Engineer: A lone histidine lies among the strand residues of this site on ribosome-binding factor A, with acidic side chains nearby.

The target: MRDGIETKSQRLLRIEHEIVRELSEILRAELKDPRVGFVTLLSCDVSPDLRSAVVHASPLGDARATAATMKGLQSAAGFLSTALGKRIHTRRTPSLTFVRDESIAQGVRVTTMIDEVVRRDERKAHGE

The starting antibody Fv: VH: QVQLQQSGPDVVRPGVSVKISCKGSGYTFTKYGMHWVKQSHAKSLEWIGVINTGNGNTKYNQKFKGKAAITVDKSSSTAYLELARLTSEDSAIYYCASSKGYRAILYWGQGTSVTVSS VL: DIVLTQSPATLSVTPGDSVSLSCRASQTISVNLHWYQQKSHESPRLLIKYAKIRVSGIPSRFSGSGSGTDFTLSINSVETEDFGMYFCQQNKSYPYTFGAGTKLELK

Predicted structure:
Amino acid sequence: MRDGIETKSQRLLRIEHEIVRELSEILRAELKDPRVGFVTLLSCDVSPDLRSAVVHASPLGDARATAATMKGLQSAAGFLSTALGKRIHTRRTPSLTFVRDESIAQGVRVTTMIDEVVRRDERKAHGE
Amino acid sequence: QVQLQQSGPDVVRPGVSVKISCKGSGYTFTKYGMHWVKQSHAKSLEWIGVINTGNGNTKYNQKFKGKAAITVDKSSSTAYLELARLTSEDSAIYYCASSKGYRAILYWGQGTSVTVSS
Amino acid sequence: DIVLTQSPATLSVTPGDSVSLSCRASQTISVNLHWYQQKSHESPRLLIKYAKIRVSGIPSRFSGSGSGTDFTLSINSVETEDFGMYFCQQNKSYPYTFGAGTKLELK
């Protein structure tokens, strides 16, 4: 069988979804860095040992606003990781690295982690 | 699962054009960036460009502007690379490769050999 | 254009050895660095994305590290199927660029 797919464990996928959900809430509720403008967290990739997470972010705005948001997120990575650790119940809280994802800016339709999780939960709630 | 199937090898004379196809299957074609990569020798990989398969917008490596044209047919889930005015320096293996949006390139086609023979 | 310099050009090893392959970027690319393996007569295969995230299905003997300009691919206890070319690639800035590769070969 010649499959070139990337397959992650269900546990790892659930952790990644939880991280994006909780970080999105932390950004909205707790981050007070004026450099950080409107930004959507699209997904993250967590290393299997849970030590690192690469968070794909889509900032809104022109080049200057985008750069300021990414700089602010980078500067806040330690604070965000600490706040995340209080909200998730994994063995380890990963260090965070934020990378700009230009898919939305280039017109590629992507489903955000938040939207994907909500749709999955609604399907479960409606039963089988 | 995701598969990228490229057209077969071409042997052509200098000065003509060639058009290579890359059919994607096993995924939502319009959510992926389709890249083209040239390999002239085992150690020489060059990124040609990318097309947004949803809206047709392209980005090219400046080195390949005027040489390469990347297009897409959404109805057949197929991307194309056209190479114009071929010379012996265009002899290479050409790969299509896809990424979710514009993230890491994840899936590669099998490659299409182009040989320019005089 | 961002230049990726890989070293060494060739790395001759015996199965069981542990090795490190270097990729250096001409300017900072944060963690936008990806590692590919290409065996003879095959397409490239993604091993590590974003410097340190091993792709599902890739053996755990492969690991990546680094950020900014200096990156390392490590192979712990090389196996015979690991021989071939290894390329780094950046997607921080257009045009995307590749390193010239490191050939991993049997000593």

Analyst: Every structure and outcome here is a computer prediction, with nothing measured. That histidine is His56. Binder residues carry HC or LC, for heavy or light chain, numbered sequentially along each; unprefixed residues are the target's.

Engineer: We begin with HC Gly33Trp/Tyr102Glu/Arg103Lys and LC Ser30Asn. HC Tyr102 lies against target Glu102, Ser103 and Gln106, while HC Arg103 engages Ser43, His56 and Asp101. LC Ser30 grazes Thr97; HC Gly33 makes no lasting contact. Is the hold likely compromised?

Analyst: Unlikely; it is predicted to tighten, so this becomes the parent, the design we edit next. HC Trp33 meets Ser103, while HC Glu102 and LC Asn30 hydrogen-bond to the backbones of target Glu102 and Phe98, respectively. Together these may outweigh losing the Asp101 salt bridge and LC Tyr94's bond to target Glu102.

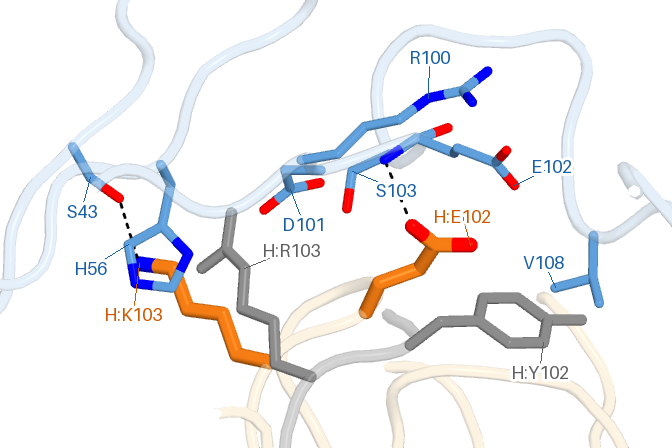
HC Tyr102Glu/Arg103Lys near target Ser43, His56 and Asp101 to Ser103, with old side chains gray, new ones orange and the target blue. Throughout, dashed lines are the polar contacts of just the one model drawn; the discussion ignores those that don't recur across predictions.

Engineer: Next is LC Lys52Arg/Tyr94Leu. The lysine rests on target Ser52, and the tyrosine is now free. The predicted effect?

Analyst: Neutral, so the parent stays. The arginine keeps the charge and the contact, and the leucine remains unengaged.

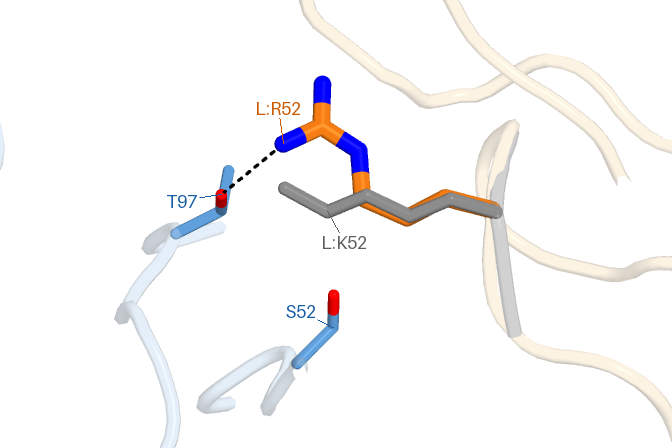
LC Lys52Arg beside target Ser52 and Thr97.

Engineer: Classify HC Lys59Trp/Gly101Leu. The lysine has no steady partner, and the glycine brushes Ser103.

Analyst: Affinity-reducing, by prediction. The tryptophan reaches Gln106 and the leucine presses on Ser103, but the pose shifts. Perhaps CDR-H3 needs glycine's smallness or flexibility, though either edit could be responsible.

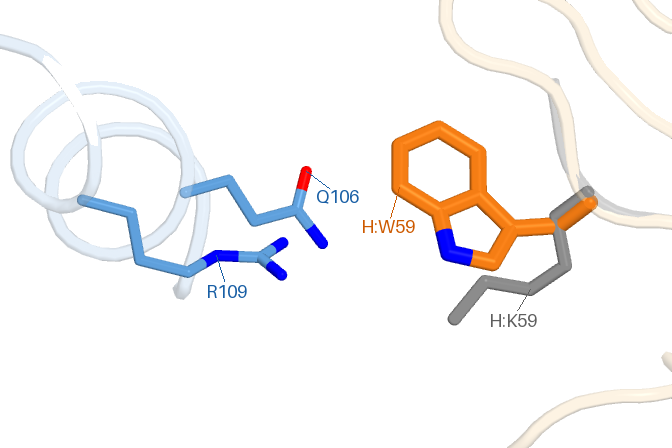
HC Lys59Trp near target Gln106 and Arg109.

Engineer: How does HC Asn52Trp/Asn55His fare? HC Asn52 is free, and HC Asn55 skims Gln106 and Gly107.

Analyst: About equally, as modelled. The tryptophan only grazes Ser103 and the histidine finds no partner, so neither ring seems to bury much surface.

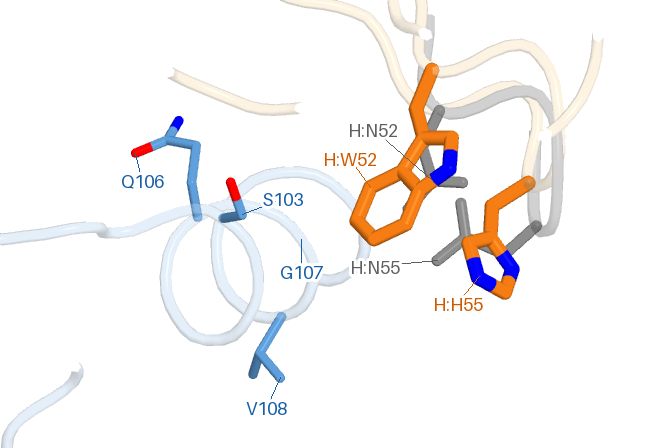
HC Asn52Trp/Asn55His near target Ser103, Gln106 and Gly107.

Engineer: Is HC Val50Asp/Asn57Ser with LC Tyr50Gln/Ser56Asn an improvement? HC Val50 is free, and HC Asn57 bonds to Gln106's backbone. LC Tyr50 covers Val54, His56 and Val99, while LC Ser56 skims Glu6 to Lys8 and Leu12.

Analyst: No, a large predicted regression, with no reliable pose. Stripping an aromatic ring from that largely nonpolar patch is a plausible cause, but it isn't isolated.

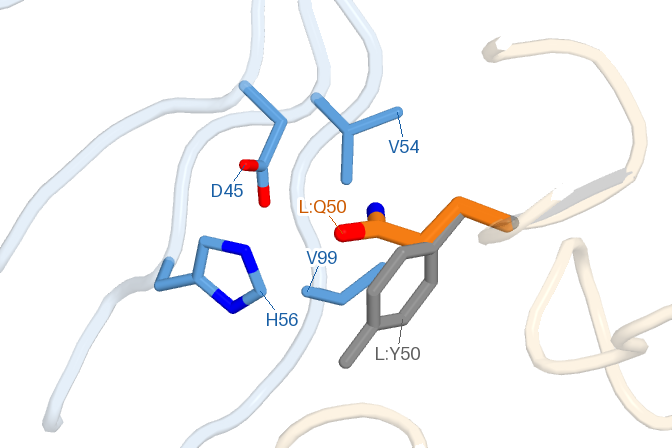
LC Tyr50Gln with target Val54, His56 and Val99.

Engineer: Consider HC Gly101Leu with LC Lys49Phe/Lys52Ser/Ser56Phe. LC Lys49, a framework residue, forms salt bridges with Glu6 and Asp45; the others touch Ser103, Ser52 and the loop around Thr7, respectively. Would the hold suffer?

Analyst: Yes, severely, the prediction says, and no trustworthy pose emerges. Phenylalanine cannot pair with those acids, which may matter, although the leucine also appears in an earlier loss.

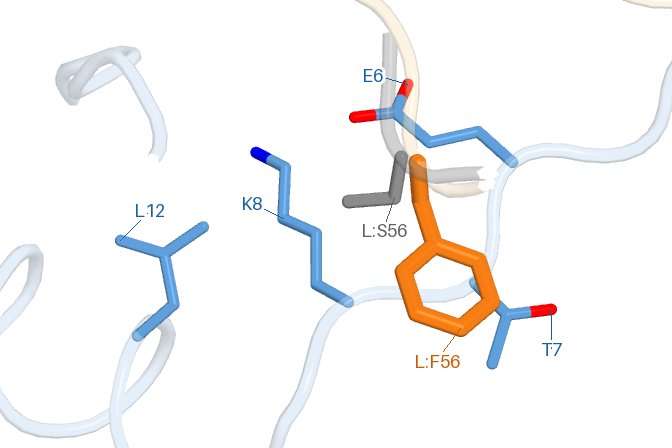
LC Ser56Phe beside target Glu6, Thr7, Lys8 and Leu12.

Engineer: HC Lys59Gln with LC Tyr94His changes residues lacking steady contacts. What is the expected effect?

Analyst: Neutral. The glutamine just reaches Gln106 and the histidine stays unengaged, suggesting both positions are peripheral.

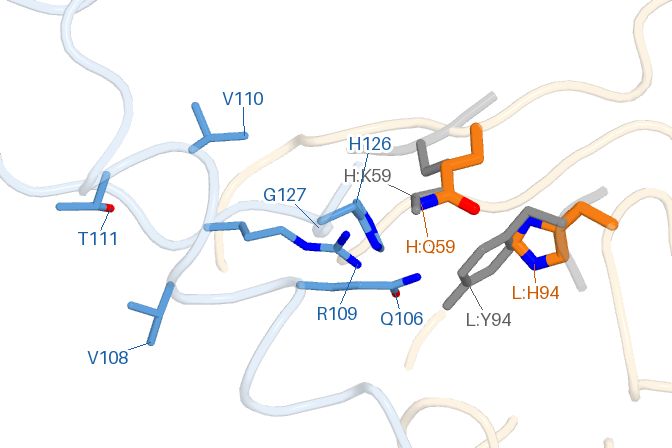
HC Lys59Gln and LC Tyr94His with target Gln106, Val108 and Arg109.

Engineer: How would you classify LC Asn32Arg/Lys52Tyr/Ser56Gln/Tyr94Arg? In order, the old residues graze Val99, rest on Ser52, skim the Thr7 loop and touch nothing steadily.

Analyst: Strongly affinity-reducing in the model. Without a credible pose, contacts can't explain it; larger side chains might crowd the target's strands.

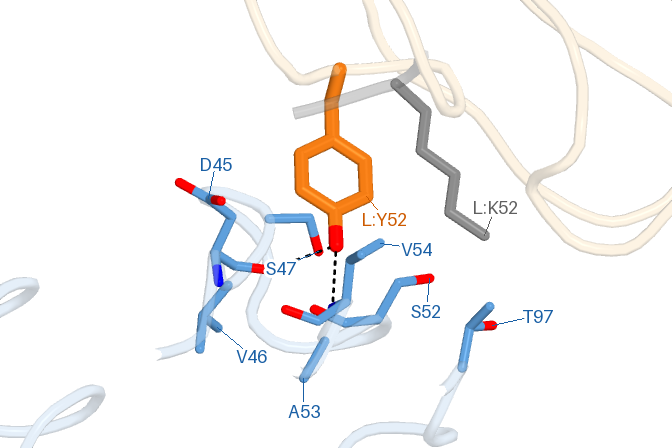
LC Lys52Tyr near target Ser47, Ser52 and Val54.

Engineer: In HC Lys103Arg/Leu106Glu, the lysine bonds to Ser43 and leans on His56, and the leucine touches Glu6. How does it compare with the parent?

Analyst: It is predicted to fare about equally. Arginine keeps those contacts and restores the Asp101 salt bridge, while the glutamate loses Glu6. Gain and loss may cancel, or both may be minor.

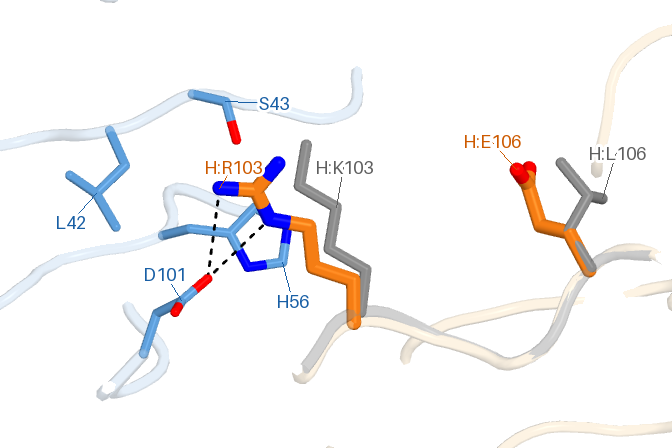
HC Lys103Arg/Leu106Glu with target Ser43, His56 and Asp101.

Engineer: Does HC Lys59Ser/Lys103Tyr improve binding? The first lysine is free; the second still meets Ser43 and His56.

Analyst: No, predicted binding falls sharply, leaving no dependable pose. Since HC position 59 tolerates glutamine, I suspect the rigid ring fits poorly into this polar spot.

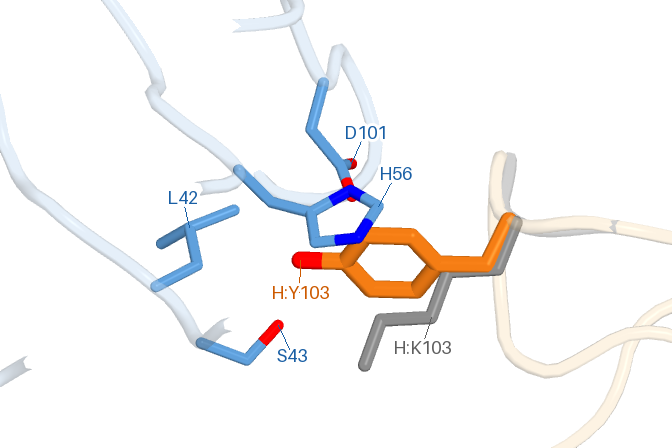
HC Lys103Tyr near target Ser43, His56 and Asp101.

Engineer: HC Trp33Val/Gly101His replaces a tryptophan lying on Ser103 and a glycine brushing it. Is the hold at risk?

Analyst: Yes, the computed hold is far weaker. Valine only grazes Ile104, histidine finds no partner, and HC Glu102 loses target Glu102. Removing the ring or the glycine may dislodge CDR-H3.

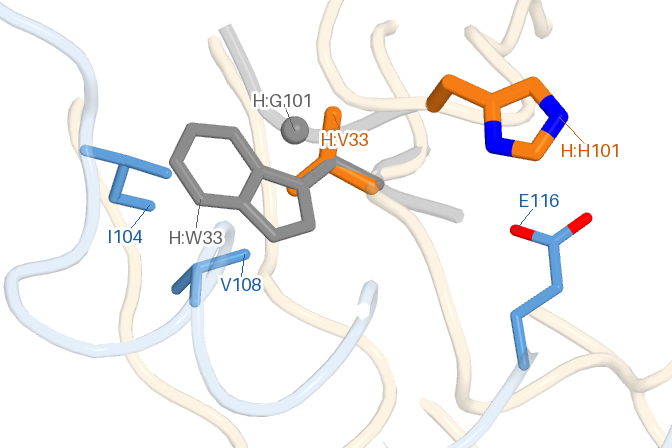
HC Trp33Val/Gly101His with target Ile104, Val108 and Glu116.

Engineer: Now HC Lys103Asn with LC Asn32Gln. The lysine touches Ser43 and His56, and the asparagine barely reaches Val99. In a word?

Analyst: Positive, by prediction, and this becomes the parent. HC Asn103 hydrogen-bonds to Asp45 instead, and the longer LC Gln32 settles against Val99. Either could help as the pose adjusts.

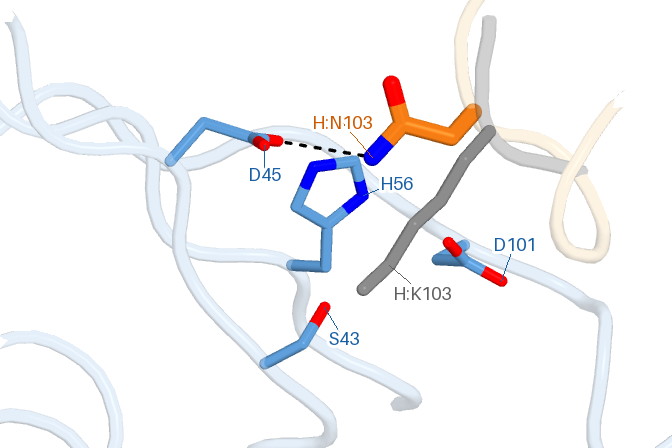
HC Lys103Asn among target Ser43, Asp45, His56 and Asp101.

Engineer: Classify HC Met34Ile/Asn55Asp. The methionine has no target contact, and the asparagine now bonds to Gln106's backbone.

Analyst: Affinity-enhancing, as computed, so both edits carry forward. Neither new residue steadily touches the target, so contacts don't explain the gain. Isoleucine might alter the packing beneath CDR-H1.

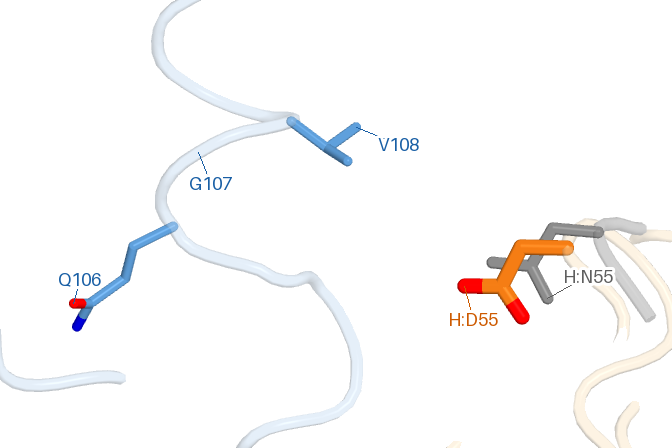
HC Asn55Asp near target Gln106, Gly107 and Val108.

Engineer: How does HC Asn103Lys with LC Tyr96Arg fare? The asparagine bonds to Asp45, and the tyrosine has no target partner.

Analyst: Worse, in the prediction. Lysine returns to Ser43 and His56, the arginine stays unengaged, and HC Glu102 loses its bond to target Glu102's backbone, although LC Lys49 regains Glu6. That fits a preference for asparagine, but the arginine could be responsible.

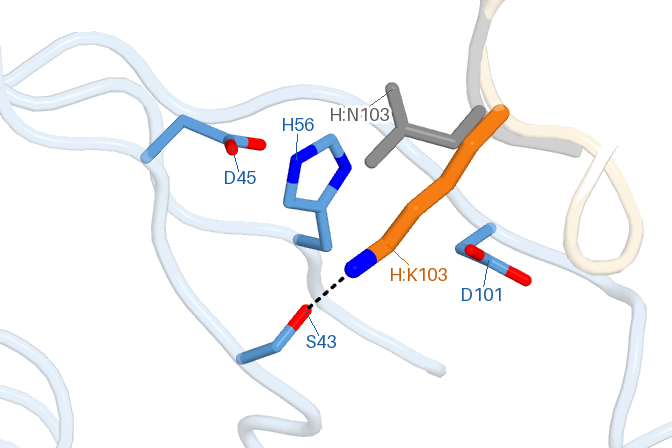
HC Asn103Lys with target Ser43, Asp45, His56 and Asp101.

Engineer: Is HC Glu102His with LC Gln32Trp an improvement? The glutamate bonds to target Glu102 and Ser103, close to Asp101's like charge. The glutamine lies on Val99.

Analyst: No, a large modelled regression, in a different pose. Histidine moves to Val46 and Pro48, and tryptophan spreads over Asp45 to Ser47, Ser52 and Val54. These contacts apparently cannot replace the former arrangement.

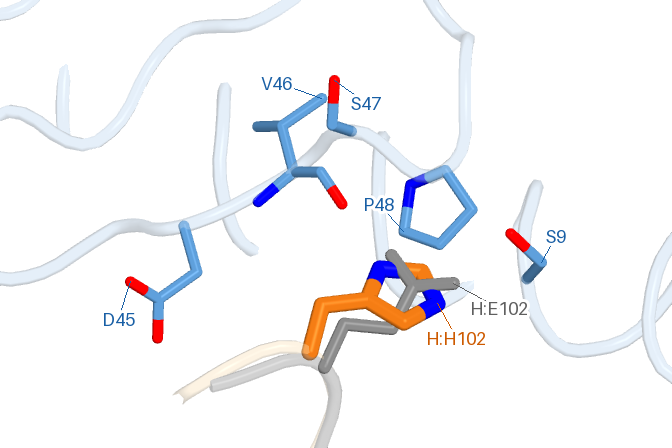
HC Glu102His with target Asp45, Val46, Ser47 and Pro48.

Engineer: Take HC Trp33Asn/Glu102Asn with LC Tyr50Phe/Ser56Gln. The HC pair holds target Glu102 and Ser103, LC Tyr50 covers Val54 and His56, and LC Ser56 bonds to Thr7's backbone. Would this compromise the hold?

Analyst: Yes, greatly, by prediction. Phenylalanine still covers the patch, and HC Asn102 still bonds to target Glu102's backbone. But both HC positions lose Ser103, and the glutamine rests on Thr7 and Lys8 without the hydrogen bond. Those losses may outweigh any relief of charge repulsion.

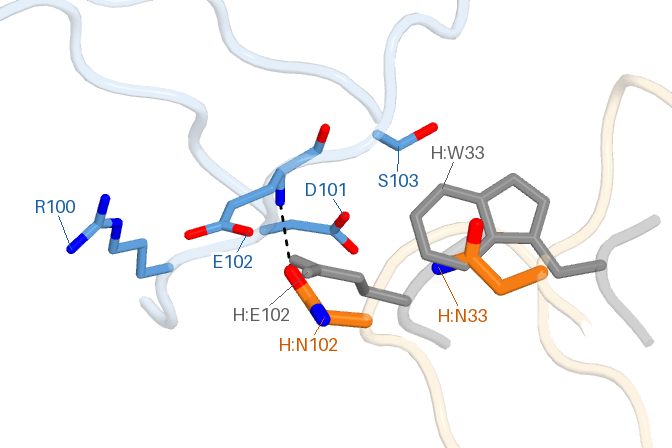
HC Trp33Asn/Glu102Asn beside target Asp101, Glu102 and Ser103.

Engineer: Which design is best overall, and what does this target want?

Analyst: The one carrying HC Gly33Trp/Met34Ile/Asn55Asp/Tyr102Glu/Arg103Asn and LC Ser30Asn/Asn32Gln. It is predicted to bind far better than the start, with a confidently modelled interface.

Its sequence: VH: QVQLQQSGPDVVRPGVSVKISCKGSGYTFTKYWIHWVKQSHAKSLEWIGVINTGDGNTKYNQKFKGKAAITVDKSSSTAYLELARLTSEDSAIYYCASSKGENAILYWGQGTSVTVSS VL: DIVLTQSPATLSVTPGDSVSLSCRASQTINVQLHWYQQKSHESPRLLIKYAKIRVSGIPSRFSGSGSGTDFTLSINSVETEDFGMYFCQQNKSYPYTFGAGTKLELK

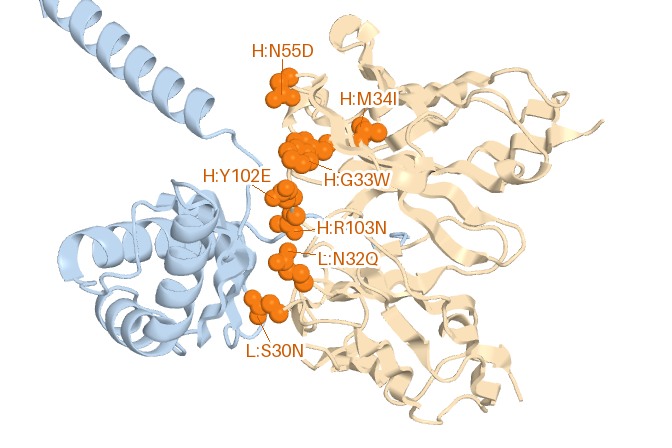
The whole final complex, target pale blue and binder pale orange, with side chains changed from the start as orange spheres.

Analyst: On the strands, the predictions favor an aromatic ring at LC Tyr50 over Val54 and His56, flanked by nonpolar LC Ile53 and LC Val31, with LC Gln32 reaching Val99. Asp45 suits a positive charge from LC Lys49 and a short, neutral hydrogen-bonding partner in HC Asn103.

The loop at target Glu102 and Ser103 favors a broad ring at HC Trp33 and backbone hydrogen bonds through HC Glu102, despite the nearby acids. Small polar residues, LC Asn30 and LC Ser56, suit the backbones of Phe98 and Thr7.

The predictions discourage replacing HC Gly101, shrinking HC Trp33, enlarging LC Ser56, and placing rings at HC position 103 or bulky side chains at LC position 32. Every step combines edits, so these preferences remain inferences.